The target is an ArsR family transcriptional regulator from the Terrabacteria group.

Target sequence: MTNFKCSLDILNECIPVFEMLKDRQRQQILVHLTEKGPLTVNEIVELSDLSRPAISHHLKLLLQSDLVTFNKIGTQRIYRAVLQPSILKLQELVDSLQRDL

Starting antibody Fv, its heavy chain (HC) and light chain (LC) each numbered sequentially: VH: DVQLQESGPSLVKPSQTLSLTCSVTGDSITNDAWSWIRKFPGNRLEYMGFVNIFGRTDYNPSLKSRISITRDTSKNQYYLDLNSVTTEDTATYYCANANFNYWGQGTLVTVSA VL: DIVLTQSPATLSVTPGNSVSLSCRASQSIYSSLHWYQQKSHESPRLLIKYASTLASGIPSRFSGSGSGTDFTLSINSVETEDFGMYFCQQTKQFPYTFGGGTKLEIK

Computed backbone of the complex, before any changes:
Amino acid sequence: MTNFKCSLDILNECIPVFEMLKDRQRQQILVHLTEKGPLTVNEIVELSDLSRPAISHHLKLLLQSDLVTFNKIGTQRIYRAVLQPSILKLQELVDSLQRDL
Amino acid sequence: DVQLQESGPSLVKPSQTLSLTCSVTGDSITNDAWSWIRKFPGNRLEYMGFVNIFGRTDYNPSLKSRISITRDTSKNQYYLDLNSVTTEDTATYYCANANFNYWGQGTLVTVSA
Amino acid sequence: DIVLTQSPATLSVTPGNSVSLSCRASQSIYSSLHWYQQKSHESPRLLIKYASTLASGIPSRFSGSGSGTDFTLSINSVETEDFGMYFCQQTKQFPYTFGGGTKLEIK
Repeated sequence: MTNFKCSLDILNECIPVFEMLKDRQRQQILVHLTEKGPLTVNEIVELSDLSRPAISHHLKLLLQSDLVTFNKIGTQRIYRAVLQPSILKLQELVDSLQRDL
Repeated sequence: DVQLQESGPSLVKPSQTLSLTCSVTGDSITNDAWSWIRKFPGNRLEYMGFVNIFGRTDYNPSLKSRISITRDTSKNQYYLDLNSVTTEDTATYYCANANFNYWGQGTLVTVSA
Repeated sequence: DIVLTQSPATLSVTPGNSVSLSCRASQSIYSSLHWYQQKSHESPRLLIKYASTLASGIPSRFSGSGSGTDFTLSINSVETEDFGMYFCQQTKQFPYTFGGGTKLEIK
């Protein structure tokens, strides 16, 4: 694999992170979870102009992309942001591009 | 300029309730989540629980039936109640915000007959 | 609960030298690990958040690294004000837990 092909492989691994972060509503959800600590779905809805089904949909997408996680307490899901794995992958991309270019 | 200060009794008898107050200045307590942490003799730290911006609480399961964290937004204070204490609850108690970048000075509470 | 094991329990160092402190988690916590300093009769002070991000106001001689289960706090050119206790904390899973601490003392 050439040096630039290695950078392209890392870029492809970052695509899901970019897809999630491009959406303003998902950005706002992540900011709330980062700044206000763990939140339930209802609490996130109260901080948003979106409906509960719309917030639940965004949380599902973020969960599938490993940008959030949750614990259950009773019947409620308590969500938290988990940004550092994605930050490390983006840093890996930056580092690879700096070496290859 | 956020400051936290713990206050309450320094001595509590076994089986009683330990009650502490954290007074917050420099910001409204409705803008953050607020925690209680304690440090035992021997330097072991234990996270006790928090109250969030909506007043919802989450507690360490080890304290589940004994702990209550409440707040009074009009006084800009939040509170710790720990029921049925024993000498094993002797510790320095700290209040802190959710990101742990603001801490109170800590207050030593001794549980002794 | 996630157990955090810090080593060594005590480090003796001459000011000006560099040290590394270890924190190992009983399961992956990704990068949800934070480092605190606590000096005698003071409250804990946040040094590093999320494994490697320097907290506001903390000197650049402090740095953190690691992910998953193995984490390191490094202090480059230790100063006399750096002596005290150092704790790691995980926030990946509730309840949050702390390591047992490493004491940094003058040699």

All structures here, and every verdict on whether an edit helps, harms or preserves binding, come from computation rather than measurement.

## Trial 1: HC F54Q

The edit HC F54Q gives a poorer predicted binder. In the starting design, HC F54 in CDR-H2 lies against the target's helical residues E43, E46 and L47. The glutamine variant has no reliable pose, so its contacts cannot be read. Presumably a flexible amide is a weak substitute for a broad ring covering the leucine and the glutamates' aliphatic stems. The starting design remains the baseline.

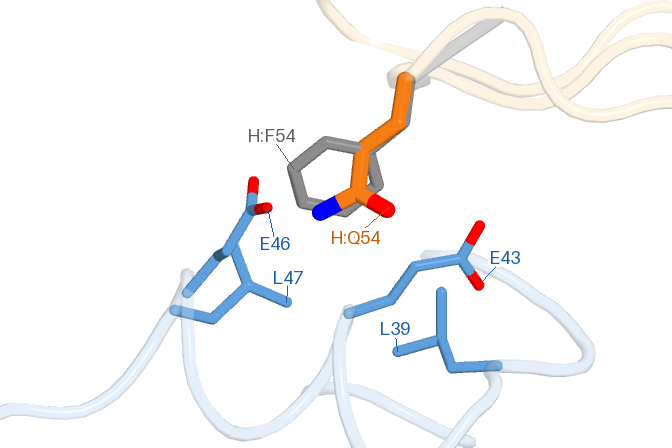
HC F54Q, with the variant laid onto the earlier pose beside target L39, E43, E46 and L47; the old side chain is gray, the new one orange and the target's residues blue. The close-ups each come from a single predicted structure, whose polar contacts are dashed; only those that persist from model to model count as bonds in the text.

## Trial 2: LC F94P

LC F94P, in CDR-L3, is predicted to improve binding. The phenylalanine only grazes target N71, whereas the proline rests against R80 on a target strand. Elsewhere, HC D58 loses its packing on target I73. A compact ring that also restrains the loop may fit better against the arginine. This variant becomes the baseline.

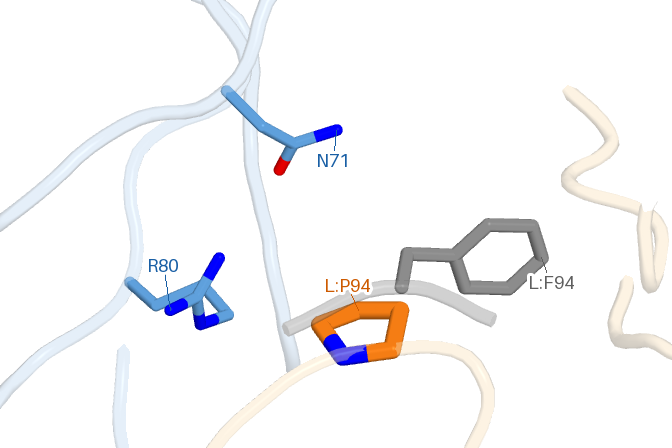
LC F94P, with target N71 and R80.

## Trial 3: HC D58E and LC K92I

With HC D58E and LC K92I together, predicted affinity increases. In CDR-H2, the aspartate's faint contact with target I73 gives way to light glutamate contacts with P38 and I78. In CDR-L3, LC 92 hydrogen bonds to target R80 through its backbone, so the bond survives the swap. Longer reach at HC 58 could help, as could removing a positive charge near the arginine, but the two effects cannot be separated. Both edits enter the baseline.

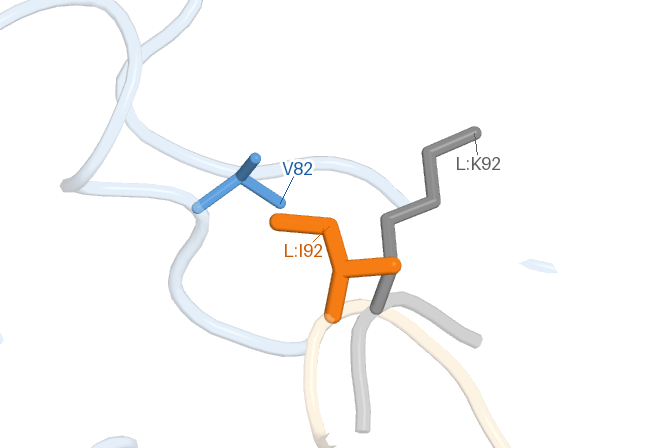
LC K92I, with target V82.

## Trial 4: LC T53N

LC T53N leaves predicted binding essentially unchanged. Neither threonine nor asparagine makes a persistent target contact from this CDR-L2 position, so exchanging these small polar residues has little to act on. The baseline keeps threonine.

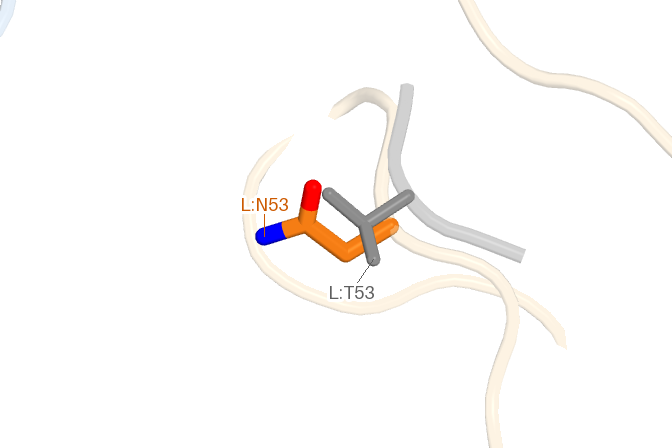
LC T53N, with no target residue close enough to be drawn.

## Trial 5: HC R56Y and LC Y30V

The pair HC R56Y and LC Y30V is computed to be strongly unfavorable, and the variant cannot be placed on the target with confidence. In the baseline, HC R56 in CDR-H2 forms a salt bridge with target E43, hydrogen bonds to the P38 backbone, and packs against T40, E43 and I78. LC Y30 in CDR-L1 covers the target's helical Q84, P85 and L88.

Tyrosine cannot supply the arginine's charge, and valine has much less reach than tyrosine. Either loss could matter, and both edits are dropped.

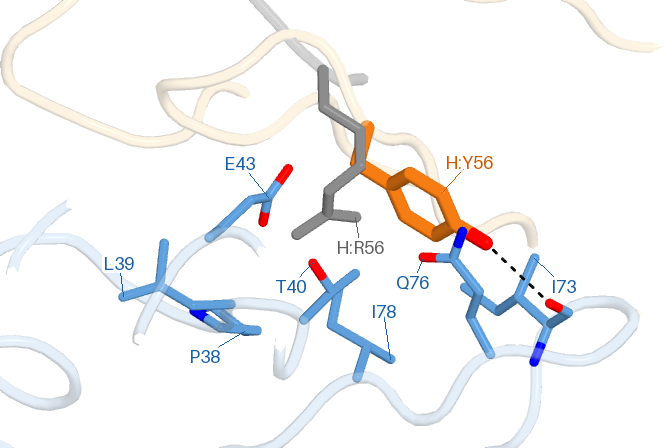
HC R56Y, with target P38, L39, T40, E43, I73, Q76 and I78.

## Trial 6: HC D32P

The predicted effect of HC D32P is negative. The CDR-H1 aspartate just brushes target E35, and the proline makes no lasting contact. So small a loss hardly explains the result; proline may instead constrain the loop in an unhelpful shape. The aspartate stays.

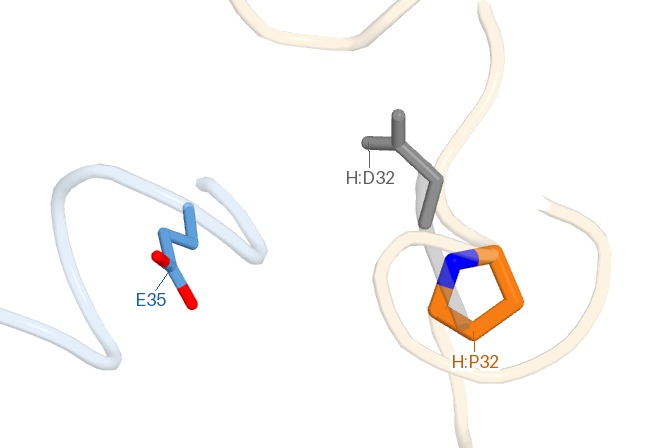
HC D32P, with target E35.

## Trial 7: HC E58G and LC Y96F

Combining HC E58G with LC Y96F makes a much poorer predicted binder, with no dependable pose. Beforehand, HC E58 lightly touches target P38 and I78, and LC Y96 in CDR-L3 skims P38. These contacts seem too slight to account for such a drop. Glycine could loosen CDR-H2, or the tyrosine hydroxyl could support the antibody's own structure, but neither idea is tested alone. The baseline is retained.

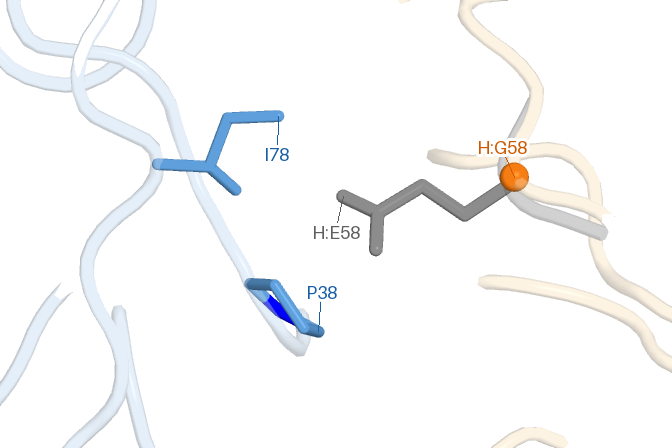
HC E58G, with target P38 and I78.

## Trial 8: HC F54L

HC F54L is predicted to impair binding. Leucine reaches the same target residues as phenylalanine, E43, E46 and L47, so the identity of the partners does not explain the difference. Taken with the glutamine result, this suggests that hydrophobicity alone is insufficient and that the helix surface favors a large, flat ring. Phenylalanine is kept.

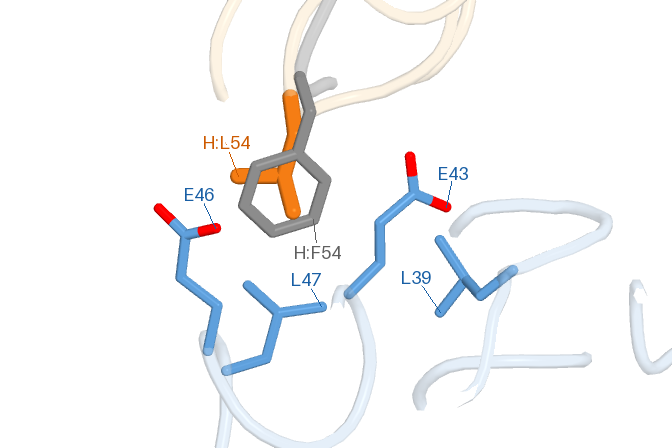
HC F54L, with target L39, E43, E46 and L47.

## Trial 9: LC Q93S

The computed effect of LC Q93S is neutral. Glutamine and serine each make only glancing contact with target R80, so this CDR-L3 side chain appears to contribute little, although both its neighbors engage that arginine. The edit is not carried forward.

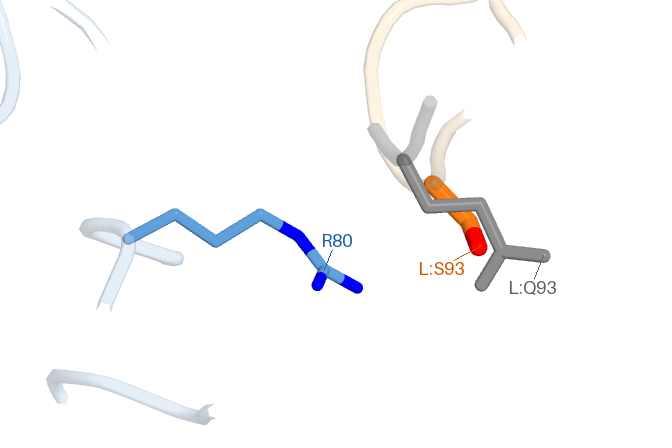
LC Q93S, with target R80.

## Trial 10: HC A98L

Predicted affinity increases with HC A98L. Alanine at this CDR-H3 position has no stable contact with the target, while leucine reaches the edge of K36, G37 and P38, where a target helix runs into a loop. The new contacts are light, but the larger nonpolar side chain plausibly fills space that alanine leaves empty. The leucine joins the baseline.

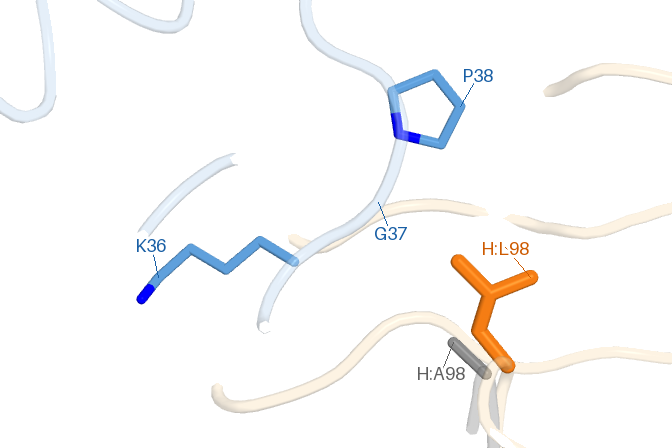
HC A98L, with target K36, G37 and P38.

## Trial 11: LC P94K

LC P94K is predicted to impair binding severely. The proline's packing against target R80 disappears, and the lysine manages only a marginal contact with P38. Lysine gives up the rigid ring and introduces a positive charge at a position that faces an arginine, either of which could be costly. Proline, now favored over both phenylalanine and lysine, stays.

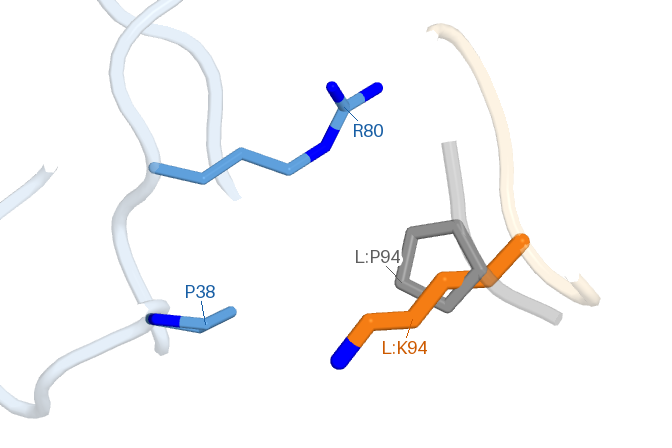
LC P94K, with target P38 and R80.

## Trial 12: LC S52F

LC S52F makes no appreciable difference to predicted affinity. This CDR-L2 position has no sustained target contact as either serine or phenylalanine, so the added ring apparently finds nothing to bury itself against. The baseline is unchanged.

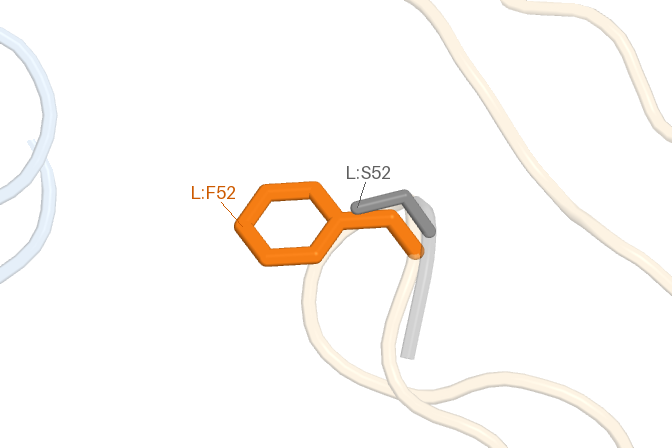
LC S52F, with no target residue near enough to be drawn.

## Trial 13: HC D32P

Tried on the baseline that now carries HC L98, HC D32P is again computed to be unfavorable. The faint contact with target E35 goes as before, and this time HC I53 in CDR-H2 also loses its packing on target L47. That would fit a disturbance spreading from CDR-H1 to the neighboring loop. The edit is discarded.

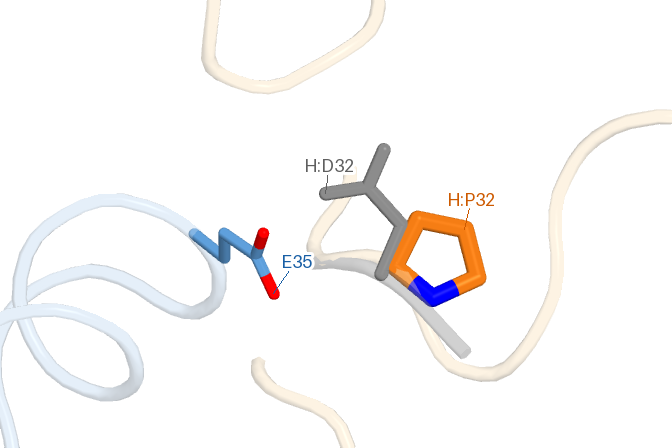
HC D32P, with target E35.

## Trial 14: LC Y30K and LC T53N

For LC Y30K together with LC T53N, predicted affinity decreases. The tyrosine's packing on target Q84, P85 and L88 is replaced by fleeting lysine contacts with D66 and V82. LC N53 and LC S52 both gain hydrogen bonds to target Q84, and LC S31 now packs on Q84 and P85.

Meanwhile, HC R56 and HC E58 lose their packing on target I78, and LC P94 loses its packing on R80. The binder seems to shift, and the new contacts around the helix apparently fail to repay the losses. Neither edit is kept.

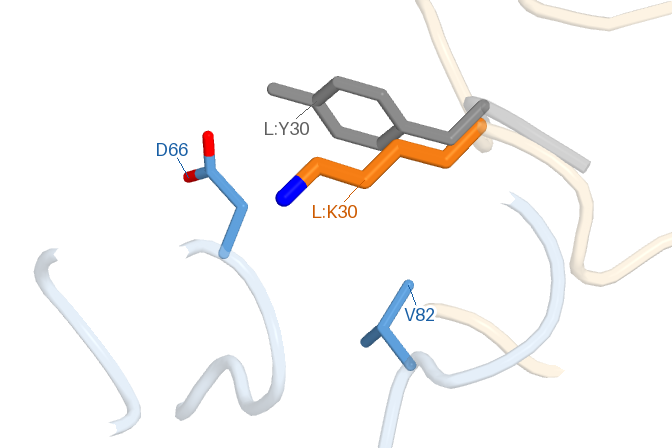
LC Y30K, with the old binder laid onto the new pose, beside target D66 and V82.

## Trial 15: LC Y30K

On its own, LC Y30K also yields a poorer predicted binder. The lysine holds no consistent target contact, and the same packing on target I78 and R80 is lost. New contacts form between HC L98 and target P38, and between LC P94 and target N71, while LC T53 hydrogen bonds to target Q84.

The lysine edit is thus enough to cause a predicted loss without LC T53N. The tyrosine probably helps set the binder's orientation as well as covering its own patch, and it stays in the baseline.

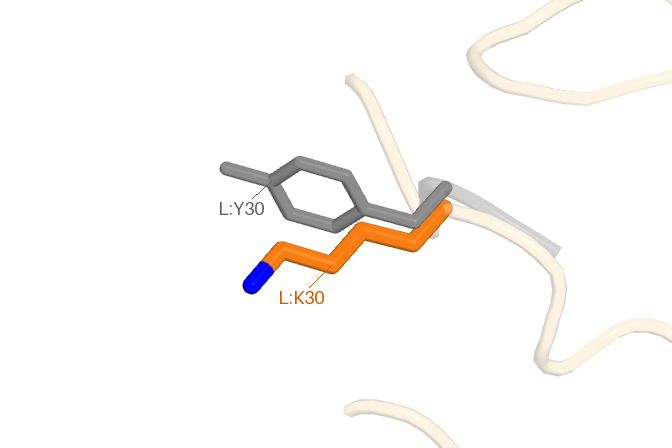
LC Y30K, with the old binder laid onto the new pose and no target residue close enough to be drawn.

## Trial 16: HC A33T

With HC A33T, predicted binding holds about steady. The CDR-H1 alanine only just meets target K36, while threonine hydrogen bonds to that residue's backbone. The bond may merely offset the cost of taking its polar partners out of water. Alanine remains.

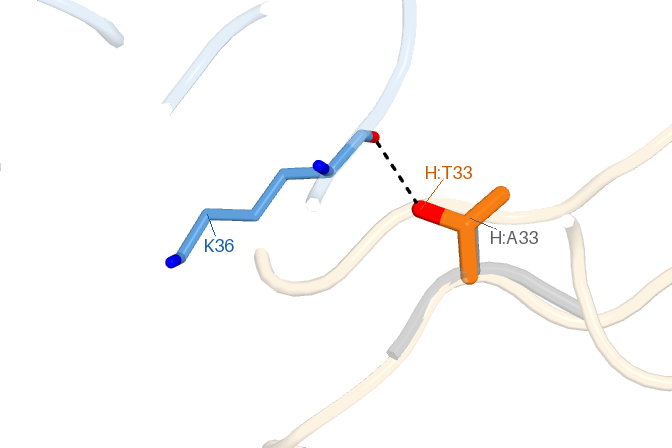
HC A33T, with target K36.

## Trial 17: HC I53R and LC Q93S

The predicted effect of HC I53R plus LC Q93S is strongly negative. HC I53 packs against target K36 and L47; arginine keeps the K36 contact but loses L47 and puts its positive charge close to the lysine's. LC 93 grazes target R80 either way. Since LC Q93S was neutral alone on an earlier baseline, the arginine is the likelier cause, through repulsion and lost nonpolar packing. Both edits are dropped.

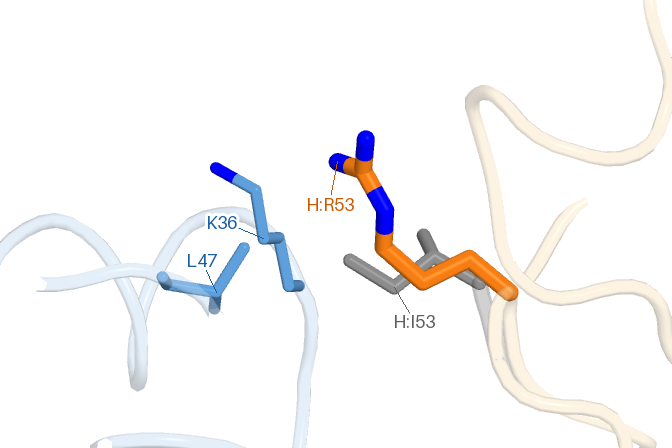
HC I53R, with target K36 and L47.

## The final design

The best design is the baseline set in trial 10, carrying HC D58E, HC A98L, LC K92I and LC F94P. It is a far better predicted binder than the start, and its interface is modelled with confidence.

Final sequence: VH: DVQLQESGPSLVKPSQTLSLTCSVTGDSITNDAWSWIRKFPGNRLEYMGFVNIFGRTEYNPSLKSRISITRDTSKNQYYLDLNSVTTEDTATYYCANLNFNYWGQGTLVTVSA VL: DIVLTQSPATLSVTPGNSVSLSCRASQSIYSSLHWYQQKSHESPRLLIKYASTLASGIPSRFSGSGSGTDFTLSINSVETEDFGMYFCQQTIQPPYTFGGGTKLEIK

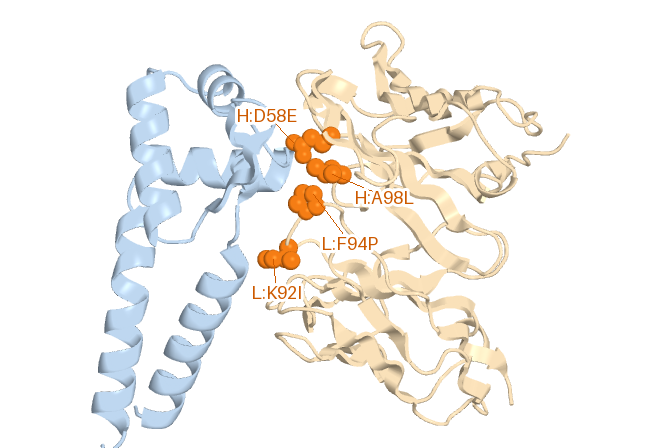
The whole final complex, with the target pale blue, the binder pale orange and the side chains that differ from the start as orange spheres.

## What this target wants

The predictions favor a CDR-H2 that pairs polar contacts with nonpolar packing around target P38 and E43. HC R56 provides a salt bridge and a hydrogen bond to the target backbone, though it was only changed alongside another edit. HC N52 bonds to target E43 and HC F50 packs on P38; neither was varied. The target's E43, E46 and L47 patch prefers an aromatic ring at HC 54, and a nonpolar residue at HC 53 suits K36 and L47. Leucine is favored over alanine at HC 98, and HC E58, adopted as part of a pair, lies against target I78.

On the light chain, the models favor proline at LC 94 against target R80, alongside the backbone hydrogen bond from LC 92. They also favor tyrosine at LC 30 over target Q84, P85 and L88, with LC Y50 adding to the packing on Q84.

The predictions argue against positive charge at HC 53, LC 94 or LC 30, against trading the HC 54 ring for leucine or glutamine, and against proline at HC 32. The single edits tried at LC 52, LC 53, LC 93 and HC 33 make little computed difference, even where one adds a hydrogen bond.